Q: What is the target?

A: A bacterial ABC transporter related protein, possibly a single domain of it.

Q: Here is its sequence: MIKAKELKFRYHEGDFALEIEALQIGSGEKIAITGPSGCGKTTLLNLLAGILLPSSGTIEVDGIDVSALEREDRQDYRALKMGLVFQEFELLNYLSLSDNILLPYRISPVLEIDDAVRERADKLIDTVGLIGKQNRTPRHLSQGERQRIAVCRALITQPSVIFGDEPTGNLDPANRDHVLETMWNYSEQNGAAIVIVTHDHAILNRFDRSIDIRELIQ

The starting minibinder has 69 residues: RTREDYLRMLIEGIAEEINAYLDAGLYDAAREFFRQGLPAVEEYFGDVPQEEIDQIFRDFGVDPDELRR

Backbone model:
Amino acid sequence: MIKAKELKFRYHEGDFALEIEALQIGSGEKIAITGPSGCGKTTLLNLLAGILLPSSGTIEVDGIDVSALEREDRQDYRALKMGLVFQEFELLNYLSLSDNILLPYRISPVLEIDDAVRERADKLIDTVGLIGKQNRTPRHLSQGERQRIAVCRALITQPSVIFGDEPTGNLDPANRDHVLETMWNYSEQNGAAIVIVTHDHAILNRFDRSIDIRELIQ
Amino acid sequence: RTREDYLRMLIEGIAEEINAYLDAGLYDAAREFFRQGLPAVEEYFGDVPQEEIDQIFRDFGVDPDELRR
């Protein structure tokens, strides 16, 4: 599913640099990437998702070298193959929950909305326990409810890989478990890989393996 | 609604929260909130030049150069 080789990355400003010899993630594999704050977990996740481009080395996702794609093509590939869940700032407050979930189909030129997509959005809303709220906006939702809709948006395109950056970091245990179960059930039904960066050791036993990023860097 | 309309909606939401922090004098929180919002913009609008994204933040009263320091 994911193969990263001889990655080097440096921001234009600051002293941060990341060097990773090899990282491989199998189809359907659920991986936690751990480490202390500021060690490069988010940077690594953004490199694997093609949001950041490595200075050198290669990143292959689902058989495509995303590190060799032009920026617009990387964005199109993300829209087709990847679901991203961030800790905060996922939902557009002026859009309904349905429109938030369908956002990838409204802004990406390589995605087309049809009746099957609309039915899938309704089923996802039902799956996360928000049936009947699809026409509301996020402003009155709890943080856990907002994150459940953000997960629905990440899943609507039927991705081959799901990236999470502390996707449960602000949630109580019940909401955390609900979000993780939704992602895990999708992975089991669709064969999608899951890559989550987290510092929460309480959830690590849910993953197939966990990797401390400090063991990758060198 | 156009693709640019969605970009402006996303940035507007981020900027509203940043301005709330700045109005309360919570500058470190504003900087952290700004930094956490950029990946979401890049996810869907990574093809948009940074100068254009920065100008949209300024249109909503946020100076990205000050927040990056």

Where do they meet?

A: Binder helix 1 lies against target Leu92, Tyr94, Leu95 and Ile107. Helix 2 and the following loop reach from the target's nonpolar Ile51, Leu84 and Phe86 to its polar Arg71, Gln75 and Arg78. All structures and binding outcomes here are computed, not measured.

Q: What does Y44E+F45M do in helix 2?

A: It is expected to hurt. Both original rings rest against target Ile107, with Tyr44 also meeting Pro104. The candidate cannot be placed reliably, but this nonpolar patch probably suits rings better than a charge and a flexible chain.

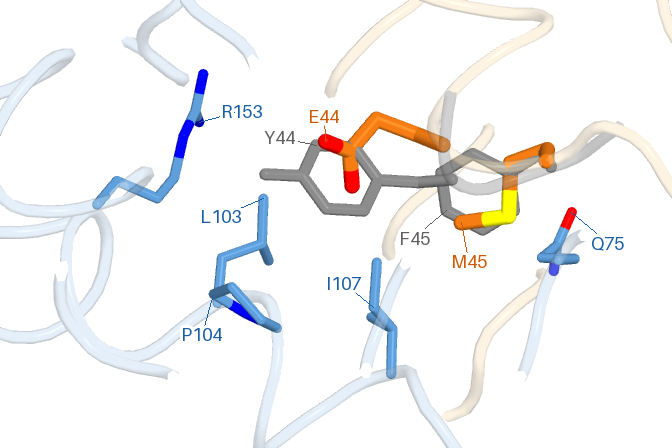
Y44E+F45M laid onto the earlier pose, with old side chains gray, new ones orange and target residues, including Pro104 and Ile107, blue. These views use one predicted model apiece and draw its polar contacts as dashes; only those that persist from model to model count as bonds in the text.

Q: And Y6I+M9Q in helix 1?

A: A predicted loss, with no dependable pose. Binder Tyr6 covers target Leu95, Leu103, Arg106 and Ile107, while Met9 meets target Leu92 and Leu95. Shrinking one and making the other polar may spoil that hydrophobic cover.

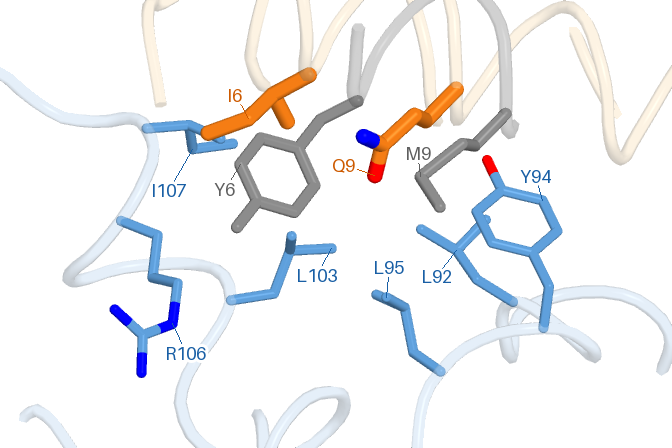
Y6I+M9Q beside target Leu92, Leu95, Leu103 and Ile107.

Q: How about E43P?

A: That should hurt too. Binder Glu43 touches target Leu84, and its backbone hydrogen-bonds to Arg78. Proline's contacts are uncertain, but it lacks a backbone amide hydrogen and may distort helix 2.

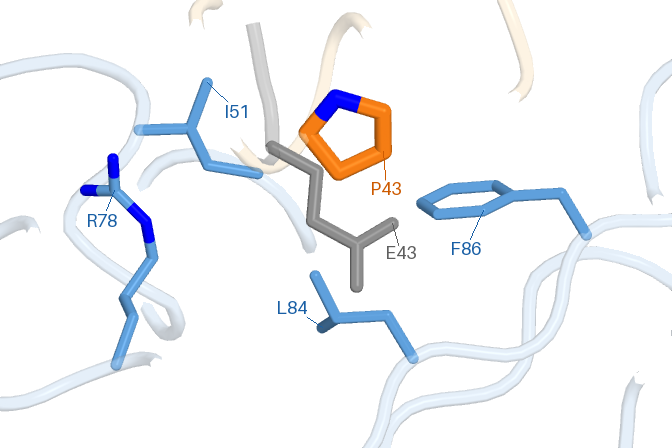
E43P near target Arg78 and Leu84.

Q: What comes of E12W?

A: The prediction is a loss. Binder Glu12 lies against target Tyr94 and hydrogen-bonds to it. Tryptophan presumably cannot copy that bond, though the pose is too doubtful to tell.

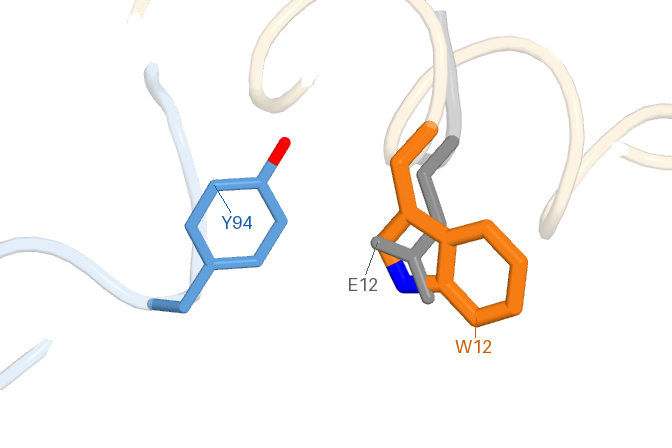
E12W beside target Tyr94.

Q: And F45H+G46Y, where helix 2 ends?

A: The pair is expected to hurt, so the start remains the best design so far. Binder Phe45 contacts target Ile107, and the Gly46 backbone bonds to target Arg71 and Gln75. The new arrangement is unresolved; histidine may be too polar, or the loop may need glycine's flexibility.

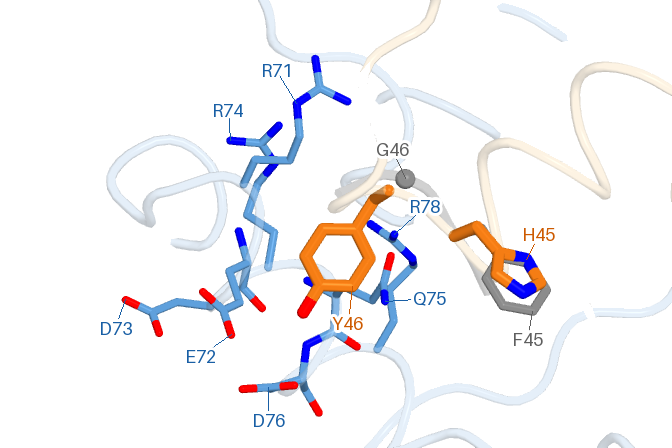
F45H+G46Y laid onto the earlier pose near target Arg71 and Gln75.

Q: What about E43F+Y44F?

A: A large predicted gain, and both replacements carry forward. Like the glutamate, binder Phe43 meets target Arg78 and Leu84, but it also reaches Ile51, Met82, Gly83 and Phe86. Phe44 stays against target Pro104 and Ile107, without the backbone bond to Gln75. Burying a ring instead of a charge plausibly helps, though neither replacement is tested alone.

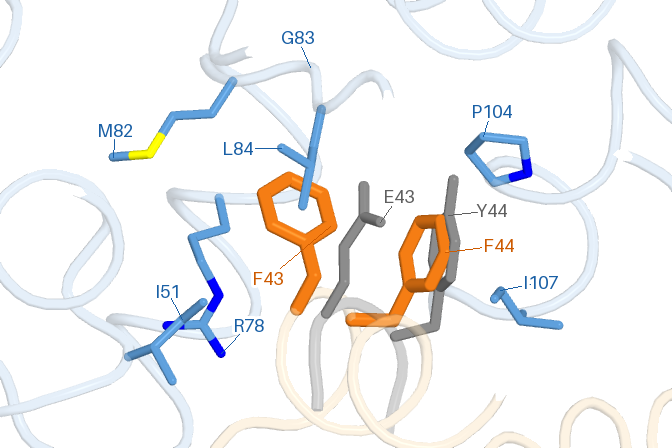
E43F+Y44F among target Ile51, Met82, Leu84 and Ile107.

Q: From there, what does E42Q do?

A: It is expected to hurt badly. Binder Glu42 leans on target Ile51, whereas glutamine only grazes Ile51 and Arg78. Negative charge may suit the nearby target arginines, but the contacts hardly explain so large a drop.

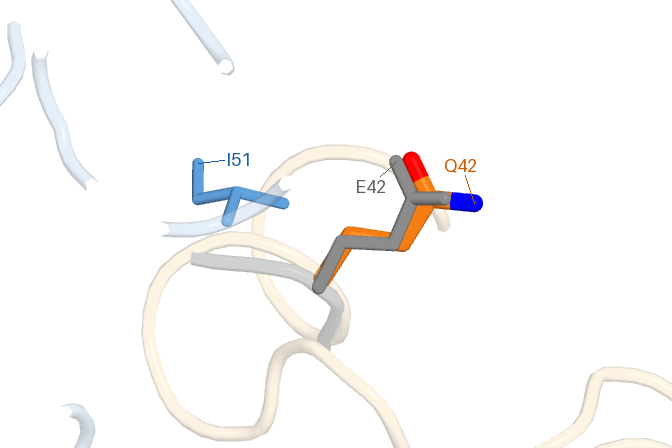
E42Q beside target Ile51.

Q: And Q36R, earlier in helix 2?

A: This is expected to help, and it is kept. Binder Gln36 simply touches target Glu88; arginine hydrogen-bonds to Gln87 and forms a salt bridge with Asp165. A long, positive side chain seems to suit this acidic region.

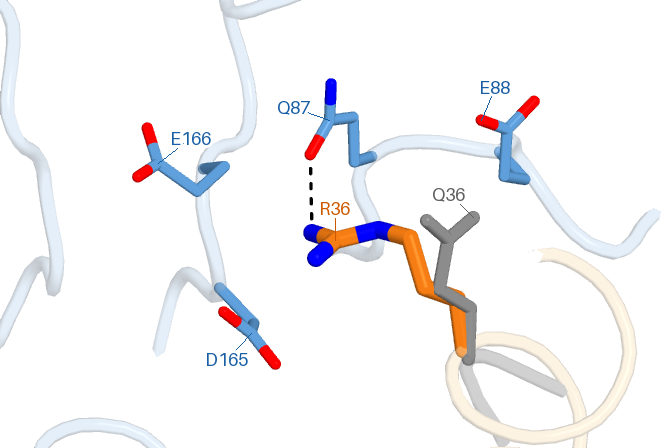
Q36R near target Gln87, Glu88 and Asp165, with the old binder laid onto the new pose.

Q: How does L10K+R36A fare?

A: It brings a large predicted loss. Alanine gives up both of the arginine's interactions. Binder Leu10 lies against target Glu90 and Leu92; lysine keeps Leu92 and bonds to the Glu90 backbone, but approaches the positive Arg153. Lost attraction and new repulsion could both contribute.

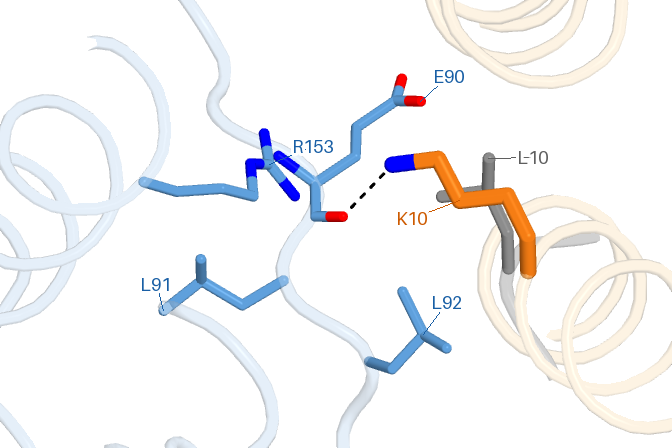
L10K near target Glu90, Leu92 and Arg153.

Q: And L10F+A40P?

A: A loss is predicted. Binder Phe10 trades target Glu90 for Leu103 while keeping Leu92. Ala40 touches target Phe86 and Glu90, but proline retains only Phe86 and may strain helix 2. Either replacement could be responsible.

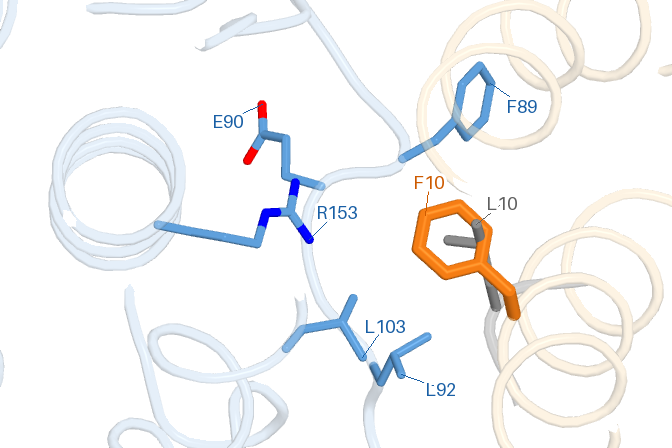
L10F near target Glu90, Leu92 and Leu103.

Q: What happens with F33R+P39F?

A: A predicted gain makes this the best design so far. Binder Arg33 keeps the old ring's contact with target Glu88 and adds a salt bridge to Glu90. Pro39 only skims target Asn46, Ile51 and Phe86, whereas phenylalanine settles against them plus Leu45, Leu84 and Asp165. Charge pairing and fuller packing may both help.

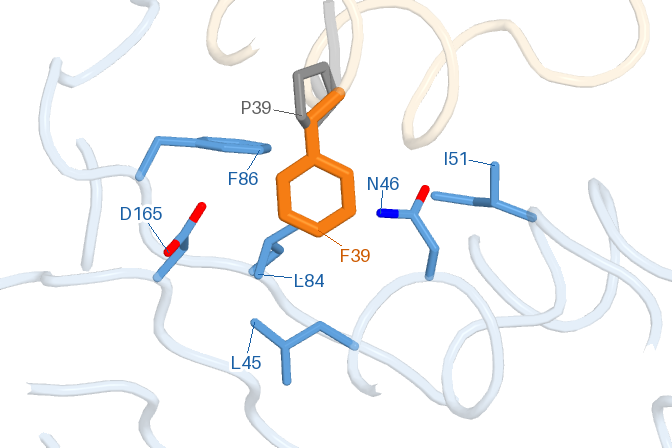
P39F among target Leu45, Ile51, Leu84 and Phe86.

Q: What about F39Y+D47G?

A: Essentially no predicted change, so neither is kept. Binder Tyr39 leaves target Leu45, Leu84 and Phe86 for Thr42, Leu52 and a hydrogen bond to Tyr11. In the loop, glycine largely gives up Asp47's contacts with target Glu72 and Gln75. New salt bridges from binder Glu42 to target Arg71 and Arg78 may compensate.

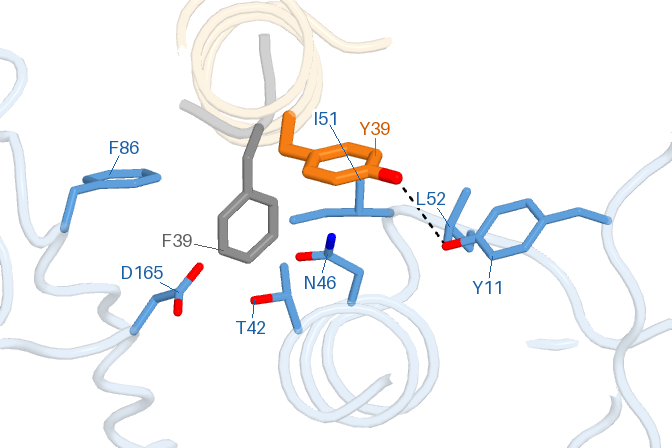
F39Y near target Tyr11, Thr42 and Leu52.

Q: And R35N?

A: The prediction stays about level, and arginine remains. Binder Arg35 hydrogen-bonds to target Thr42, while asparagine finds no lasting partner, suggesting that this bond adds little.

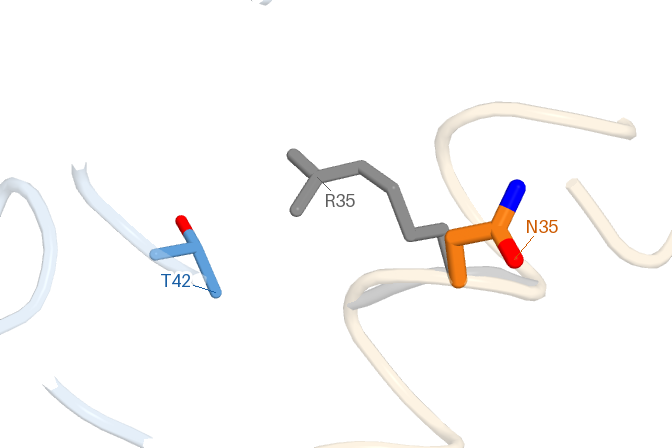
R35N beside target Thr42.

Q: How about R33L+F39L?

A: That candidate is expected to hurt greatly. Binder Leu33 still touches target Glu88 but forfeits the Glu90 salt bridge. Leu39 merely brushes target Asn46, Ile51 and Phe86, so being hydrophobic may not suffice without the ring's reach. The two effects cannot be separated.

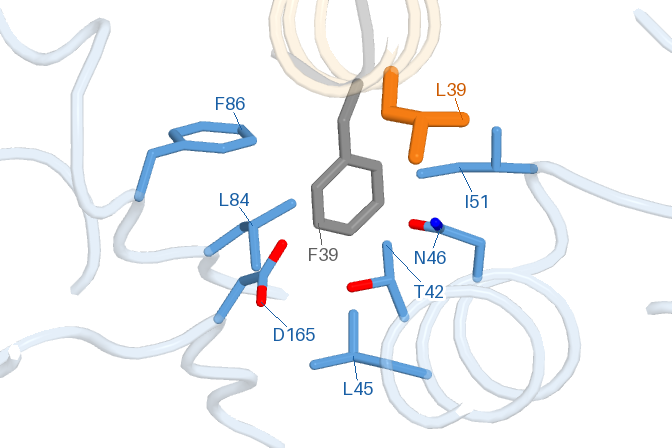
F39L near target Asn46, Ile51 and Phe86.

Q: What does I14L+A40V give?

A: A predicted loss. Either residue at binder position 14 scarcely reaches target Glu90, and valine meets Phe86 and Glu90 as alanine does. Binder Tyr6 loses target Leu92, and Leu10 loses target Glu90, but the cause is unclear. Branched valine may fit the helix less well.

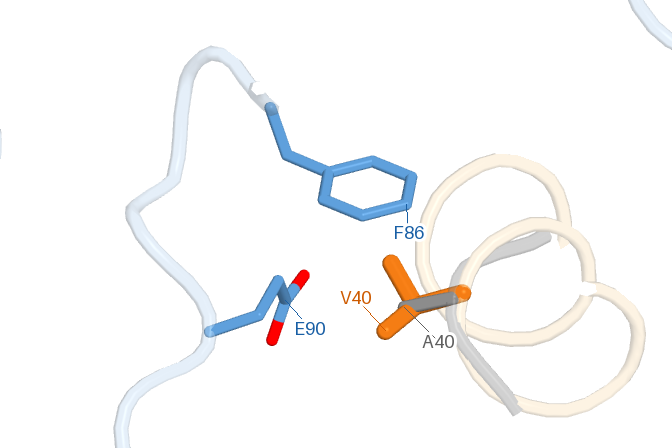
A40V beside target Phe86 and Glu90.

Q: And E17Q in helix 1?

A: It comes out about neutral and is not kept. Binder Glu17 sits near the similarly charged target Glu88, which glutamine just grazes. Any repulsion there appears to cost little.

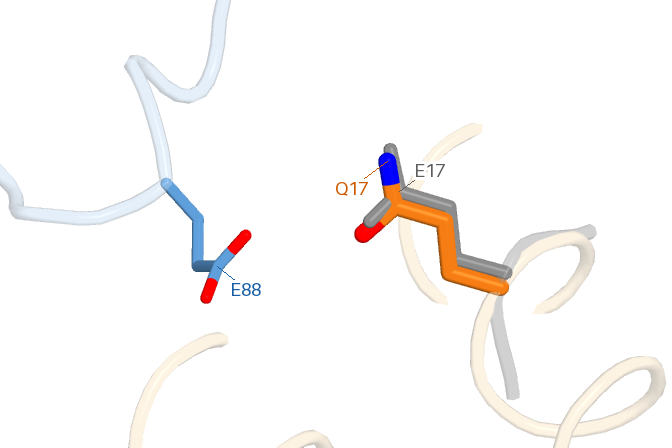
E17Q beside target Glu88.

Q: What about R1M?

A: No real change is expected, so it is set aside. Binder Arg1 skirts target Tyr94 and Leu95, and methionine only Leu95. This tip is probably too peripheral to matter much.

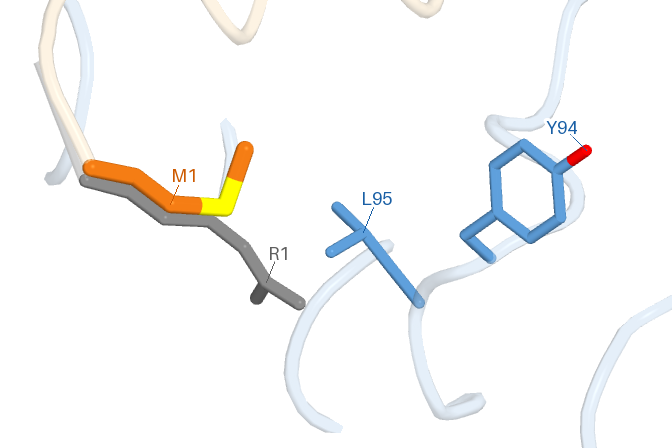
R1M near target Tyr94 and Leu95.

Q: Which design is best overall?

A: The one carrying F33R+Q36R+P39F+E43F+Y44F, a large predicted gain over the start, with a confidently modelled interface: RTREDYLRMLIEGIAEEINAYLDAGLYDAARERFRRGLFAVEFFFGDVPQEEIDQIFRDFGVDPDELRR

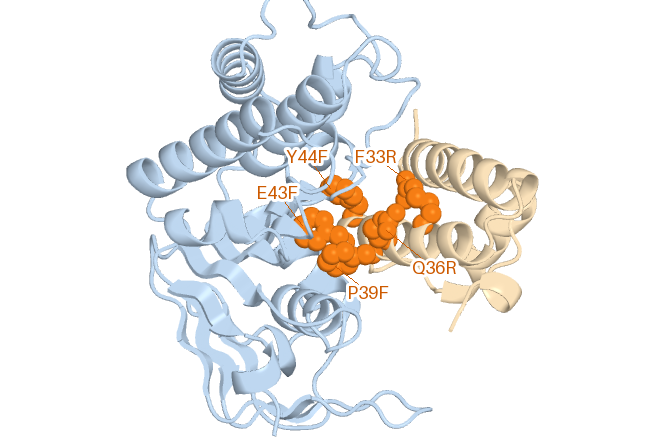
The whole final complex, with the target pale blue, the binder pale orange and side chains that differ from the start as orange spheres.

Q: So what does this target want from a binder?

A: The predictions favor aromatic rings at binder positions 39 and 43, over target Ile51, Leu84 and Phe86. They favor arginines at 33 and 36 facing the acidic patch, where they pair with target Glu90 and Glu88 respectively in the final model. They also support keeping binder Tyr6, Met9, Leu10, Phe44 and Phe45 against the nonpolar surface around target Leu92 and Ile107, along with glutamates at 12 and 42, alanine at 40 and glycine at 46.

They disfavor proline at 40 or 43, smaller or more polar side chains at the hydrophobic contacts, and positive charge beside target Arg153. Many of these preferences rest on paired replacements, so each position's share remains an inference.